# How mutations shape an antibody's predicted binding to a DUF2155 protein

The target is a DUF2155 domain-containing protein from Hyphomicrobiales. Its site is built mainly from helices and loops, mixing small nonpolar patches with exposed glutamates.

Target sequence: MALRQTLCVSMLVAASPAPAAEDFIDGVYLQSEELCAQAKKGKLQDVIEAGNIVLSARGLEGVEYNCEFLQVTKASRSPSWAVTAICQEPGFVFPDVLSVTQMSPKQIDLVSVRPVDDESEQAGNGGSYFHCEGVALP

Starting antibody Fv, heavy and light chains: VH: QVQLVQSGAEVKKPGASVKVSCKGSGYTFIILVMHWVRQAPGQRLEWIGEINPARGRTRYNQKFKGRVTLTVDISASTAYMELSSLRSEDTAVYYCARILLVKNKDDIWGQGTLVTVSS VL: DVVMTQSPLSLPVTPGEPASISCRSSQSLVSSNGYTYLNWYLQKPGQSPQLLIYGGSNRASGVPDRFSGSGSGTDFTLKISRVEAEDVGVYYCMQHLFRPFTFGQGTKVEIK

Nothing here is measured; all structures and outcomes are computed predictions. Residues are numbered sequentially along each chain. Each round mutates the current lead, meaning the best design so far, and is judged against it.

## Round 1

Does heavy Ile31Gly + light Asn33Asp improve affinity for the target?

Prediction: No, modelled affinity drops sharply, and the starting design remains the current lead.

Heavy Ile31, in CDR-H1, rests against target Leu35 and Val47, while light Asn33, in CDR-L1, hydrogen-bonds to target Glu64. The variant cannot be placed reliably, so its contacts are unknown. Glycine removes a nonpolar side chain and aspartate may repel the glutamate; either could contribute.

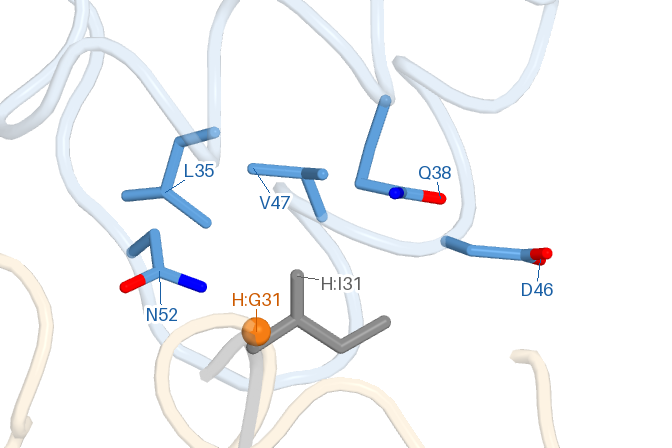
Heavy Ile31Gly, overlaid on the earlier design's pose, with the old side chain gray, the new residue orange, and target residues including Leu35, Val47 and Asn52 blue. These views use one predicted model apiece and draw its polar contacts as dashes; only those that persist from model to model count as bonds in the text.

## Round 2

In which direction does heavy Asn52Tyr + heavy Ala54Ser push binding?

Prediction: Nowhere; computed binding stays about level, and neither mutation is kept.

In CDR-H2, heavy Tyr52 trades a hydrogen bond to target Asn52 for contact with target Gly51. Heavy Ser54 still touches target Leu35 and forms its own hydrogen bond to target Asn52, which may compensate.

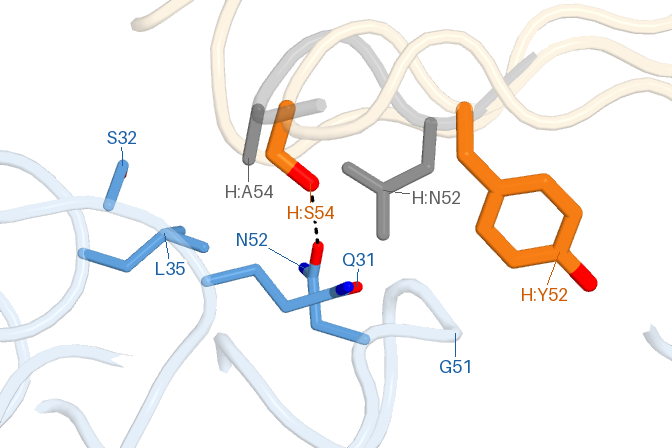
Heavy Asn52Tyr + heavy Ala54Ser beside target Leu35, Gly51 and Asn52.

## Round 3

Is binding preserved, improved, or reduced following heavy Ile31Ser + light Tyr37Asn?

Prediction: Greatly reduced in the model, so both mutations are dropped.

Serine is smaller and more polar than the isoleucine facing target Leu35 and Val47. Light Tyr37 lies against target Glu64 and hydrogen-bonds to it, and the shorter asparagine may not reach. The variant's placement is too uncertain to confirm either explanation.

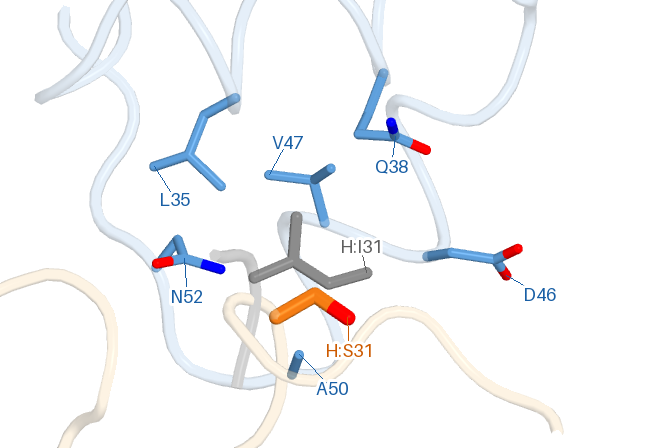
Heavy Ile31Ser with target Leu35, Val47 and Asn52.

## Round 4

Is the effect of heavy Val33Ser on affinity enhancing, neutral, or detrimental?

Prediction: Enhancing; with higher expected affinity, this variant becomes the current lead.

Heavy Val33 sits against target Ala50 and Gly51, whereas serine only grazes Ala50. Elsewhere, heavy Leu32 now meets target Ala50, and heavy Lys103 forms a salt bridge with target Glu49. The benefit may therefore be indirect, with the neighboring loops settling differently in this particular design.

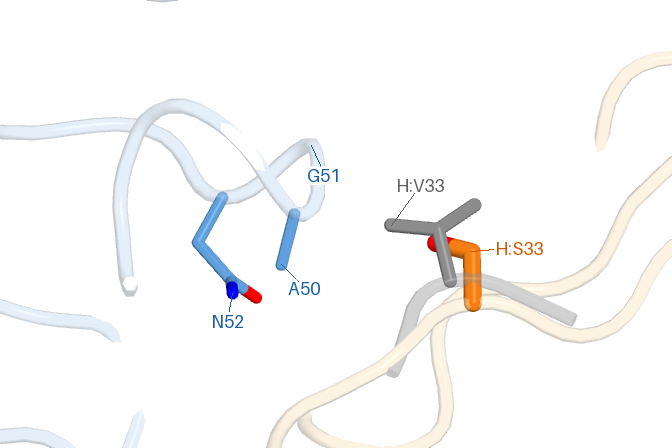
Heavy Val33Ser beside target Ala50, Gly51 and Asn52.

## Round 5

Is binding worse or better with heavy Ile31Val + heavy Leu32Tyr?

Prediction: Far better as modelled, and both mutations join the current lead.

Heavy Ile31 touches target Leu35 and Gln38 going into this round. Valine meets Leu35 and Val47 instead, keeping the backbone hydrogen bond to target Asn52. Heavy Tyr32 covers target Ala50, as leucine does. A compact branched side chain beside a broad ring plausibly fits this nonpolar surface better, but the credit cannot be divided.

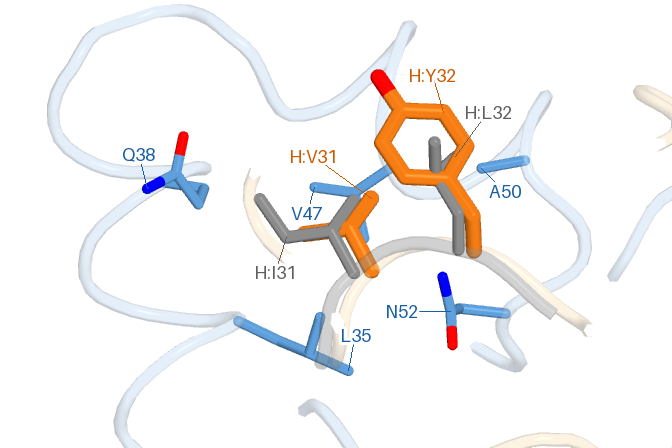
Heavy Ile31Val + heavy Leu32Tyr with target Leu35, Gln38, Val47 and Ala50.

## Round 6

Is heavy Tyr32Gln + heavy Ala54Ile a gain, a loss, or neutral for binding?

Prediction: A large computed loss, so the current lead stands.

Heavy Gln32 hardly reaches target Ala50. Heavy Ile54 adds target Ser32 to alanine's contacts with Gln31 and Leu35. Meanwhile, heavy Val31, Leu101 and Lys103 lose their packing against target Val47, Gly51 and Glu49, respectively. Losing the ring, adding bulk in CDR-H2, or both may unsettle the wider interface.

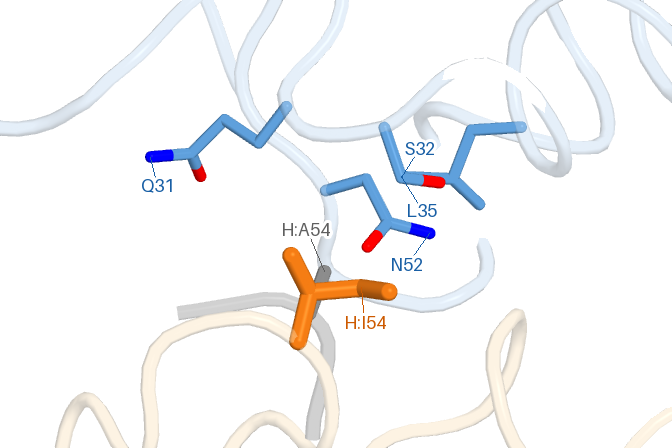
Heavy Ala54Ile beside target Gln31, Ser32 and Leu35.

## Round 7

Does heavy Val31Ser improve affinity for the target?

Prediction: No, expected affinity drops, and valine stays.

Serine retains the backbone hydrogen bond to target Asn52 but gives up contact with Leu35 and Val47. A new backbone bond between heavy Ser33 and target Ala50 does not make up the difference. Because the mutation comes alone, it suggests that heavy position 31 needs a nonpolar side chain.

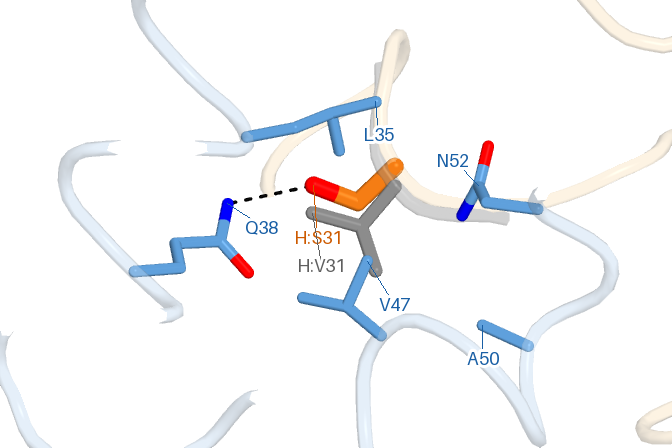
Heavy Val31Ser with target Leu35, Val47 and Asn52.

## Round 8

In which direction does heavy Ile30Val + heavy Gly56Glu push binding?

Prediction: Neither way to speak of; modelled binding holds, as does the current lead.

Valine at heavy position 30 leans on target Glu34 just as isoleucine does. Heavy position 56 makes no lasting target contact as glycine or glutamate, which may explain why the added charge is tolerated.

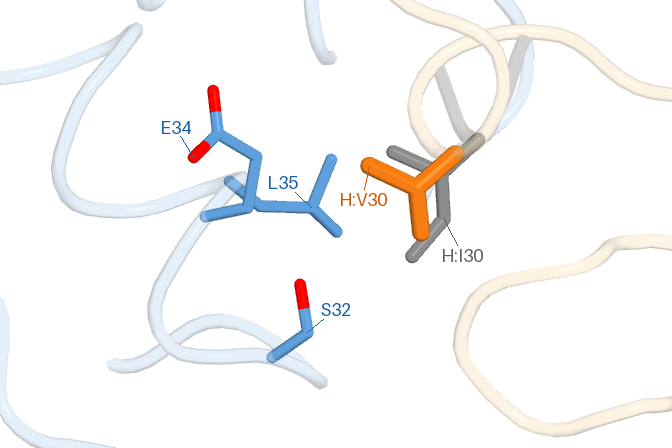
Heavy Ile30Val beside target Ser32, Glu34 and Leu35.

## Round 9

Is binding preserved, improved, or reduced following heavy Val102Tyr?

Prediction: Roughly preserved in the model; the mutation is not carried forward.

In CDR-H3, tyrosine meets the same target residues as valine, Glu49 and Val63. Heavy Val31 loses target Val47, and heavy Lys103 loses both its packing and its salt bridge with Glu49. Those contacts may be dispensable, or the larger ring may offset them.

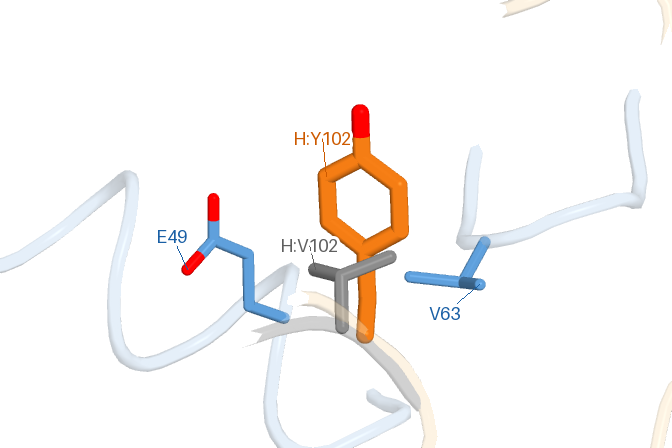
Heavy Val102Tyr with target Glu49 and Val63.

## Round 10

Is the effect of heavy Leu101Tyr on affinity enhancing, neutral, or detrimental?

Prediction: Essentially neutral as computed, so leucine remains.

Tyrosine keeps leucine's contacts with target Gly51 and Val63, adds Ala50, and makes a backbone hydrogen bond with Glu49. Heavy Lys65 gains contact with target Glu119, while heavy Val31 loses target Val47. Extra contacts do not necessarily make a better design.

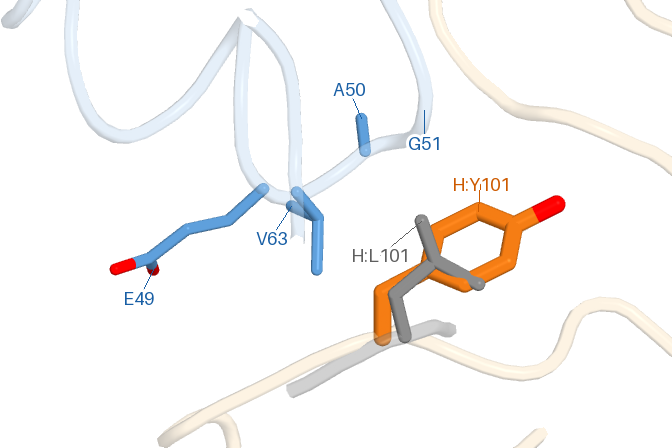
Heavy Leu101Tyr with target Glu49, Ala50, Gly51 and Val63.

## Round 11

Is binding worse or better with heavy Lys103Leu + light Phe98Ile?

Prediction: Binding is expected to be worse, and the pair is set aside.

Heavy Leu103 still touches target Glu49 but cannot form lysine's salt bridge. Light Ile98, in CDR-L3, stays on target Pro90 without the aromatic face that often suits proline. Heavy Tyr60 also gains contact with target Glu119. Since the salt bridge disappears without penalty in round 9, its loss alone is an uncertain explanation.

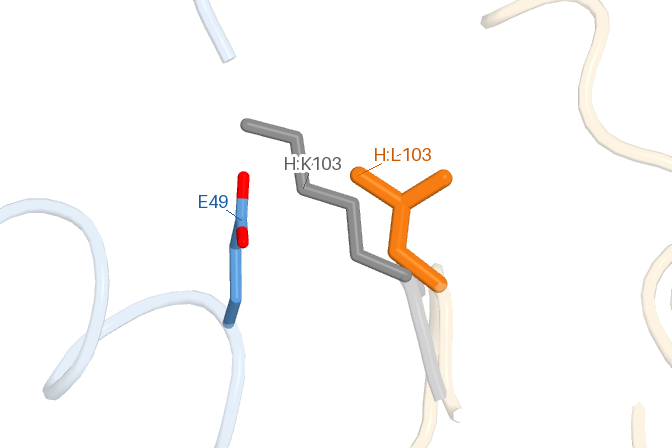
Heavy Lys103Leu beside target Glu49.

## Round 12

Is heavy Arg55Lys + heavy Arg57Ser a gain, a loss, or neutral for binding?

Prediction: About neutral in the model, leaving the current lead unchanged.

Heavy Lys55 keeps contact with target Gln31 and the hydrogen bond to the Gly124 backbone, but loses the bond to Gly126. Heavy Arg57 only brushes target Ile53, Gln122 and Ala123, and serine makes no stable contact. Heavy Arg59 picks up target Gln122. Neither replaced arginine appears essential.

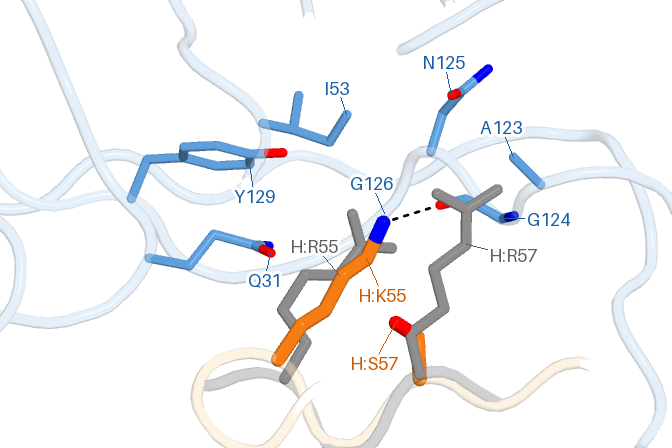
Heavy Arg55Lys + heavy Arg57Ser with target Gln31, Ala123, Gly124 and Gly126.

## Round 13

Does heavy Gly56Glu + light Leu97Tyr improve affinity for the target?

Prediction: No, computed affinity is about steady, and neither mutation is adopted.

Heavy position 56 again has no persistent partner, and light Tyr97 takes over leucine's contacts with target Glu64 and Pro90. Heavy Arg59 gains contact with target Glu121. Hydrogen bonds from heavy Arg55 to target Gly126 and from light Asn33 to target Glu64 disappear without evident net cost.

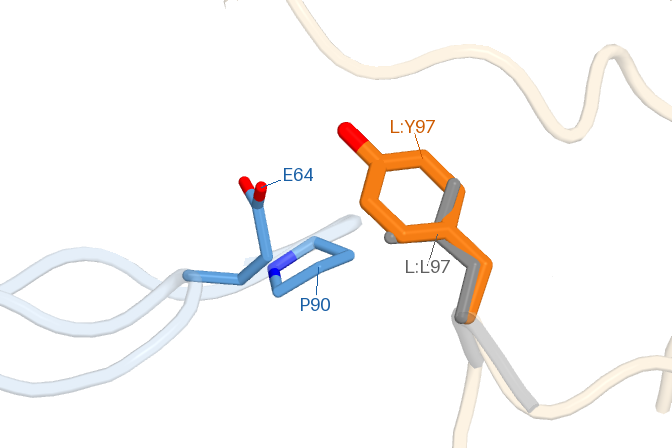
Light Leu97Tyr beside target Glu64 and Pro90.

## Round 14

In which direction does heavy Val31Leu + heavy Arg59Tyr push binding?

Prediction: Downward as modelled, so the current lead is retained.

Heavy Leu31 keeps valine's contacts and adds target Ala50, while heavy Thr28 reaches target Gln38. Heavy Tyr59 forfeits arginine's salt bridge with target Glu89 and merely skims Gln122 and Ala123. The lost charge pair is a plausible cause, although leucine could also fit less comfortably.

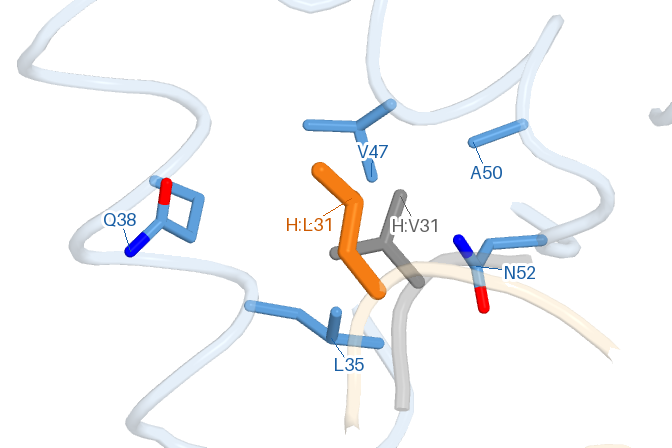
Heavy Val31Leu with target Leu35, Val47, Ala50 and Asn52.

## Round 15

Is binding preserved, improved, or reduced following heavy Ser33Val + heavy Arg55Ser?

Prediction: Improved in the model, and this variant becomes the current lead.

Where serine only grazes target Ala50, the restored heavy Val33 forms a backbone hydrogen bond with it and rests on Gly51. Heavy Ser55 keeps target Gln31 but drops arginine's bonds to Gly124 and Gly126. Heavy Lys65 and light Phe98 gain contact with target Glu119 and Gly91, respectively, while heavy Leu101 leaves Gly51.

This reverses the mutation of round 4. Valine may suit its new neighbors, heavy Val31 and Tyr32, or Ser55 may supply the gain; the pair does not separate these possibilities.

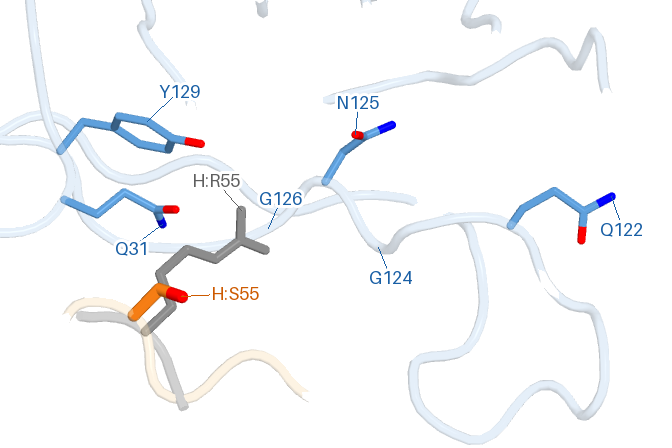
Heavy Arg55Ser with target Gln31, Gly124 and Gly126.

## Round 16

Is the effect of heavy Ile30Glu + heavy Leu100Pro on affinity enhancing, neutral, or detrimental?

Prediction: Close to neutral as computed, and neither mutation is kept.

Heavy Glu30 stays against target Glu34 and adds a hydrogen bond to Ser32. Heavy Pro100 gives up leucine's contact with target Ala50 and scarcely reaches Glu49. Heavy Thr28 gains target Glu34, while light Phe98 loses target Gly91. These changes may cancel out.

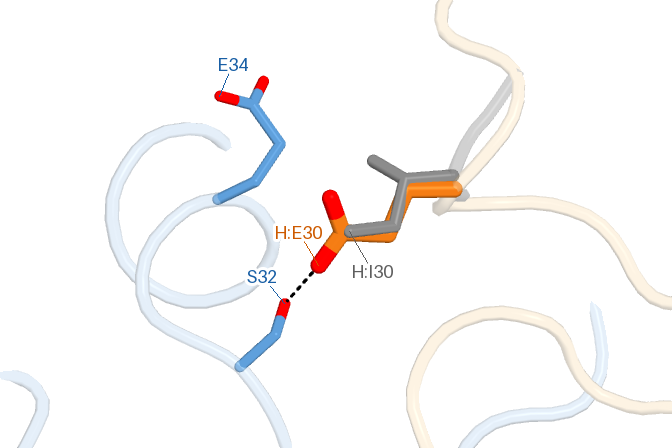
Heavy Ile30Glu beside target Ser32 and Glu34.

## Which design is best overall?

The round 15 design is best, with far better predicted binding than the start. Its net mutations are heavy Ile31Val + heavy Leu32Tyr + heavy Arg55Ser, and its interface is modelled with confidence.

Final sequence: VH: QVQLVQSGAEVKKPGASVKVSCKGSGYTFIVYVMHWVRQAPGQRLEWIGEINPASGRTRYNQKFKGRVTLTVDISASTAYMELSSLRSEDTAVYYCARILLVKNKDDIWGQGTLVTVSS VL: DVVMTQSPLSLPVTPGEPASISCRSSQSLVSSNGYTYLNWYLQKPGQSPQLLIYGGSNRASGVPDRFSGSGSGTDFTLKISRVEAEDVGVYYCMQHLFRPFTFGQGTKVEIK

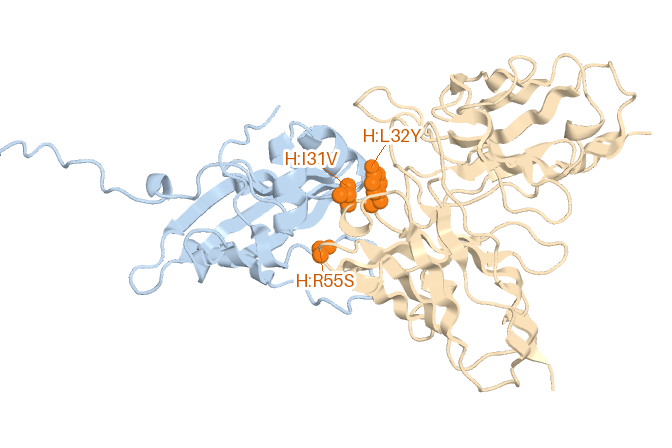
The final complex, with the target pale blue, the binder pale orange, and side chains that differ from the start as orange spheres.

## What does this target want from a binder?

The predictions favor a CDR-H1 fitted to the target's nonpolar patch: a compact hydrophobic residue such as valine at heavy 31 against target Leu35 and Val47, with tyrosine at heavy 32 over Ala50. Heavy 33 works as valine or serine, perhaps depending on its neighbors, and heavy 55 need not be long or charged.

Around that patch, they favor keeping heavy Arg59 opposite target Glu89, heavy Lys103 near Glu49, light-chain hydrogen-bond donors such as Tyr37 at Glu64, and aromatic light Phe98 on Pro90, although this evidence comes from paired mutations. Heavy 30, 56, 57 and 100 to 102, and light 97, tolerate the replacements tried.

The clearest thing to avoid is serine, and probably glycine, at heavy 31. Less certainly, the predictions also disfavor losing the ring at heavy 32, adding bulk at heavy 54, and placing an acid at light 33 beside target Glu64.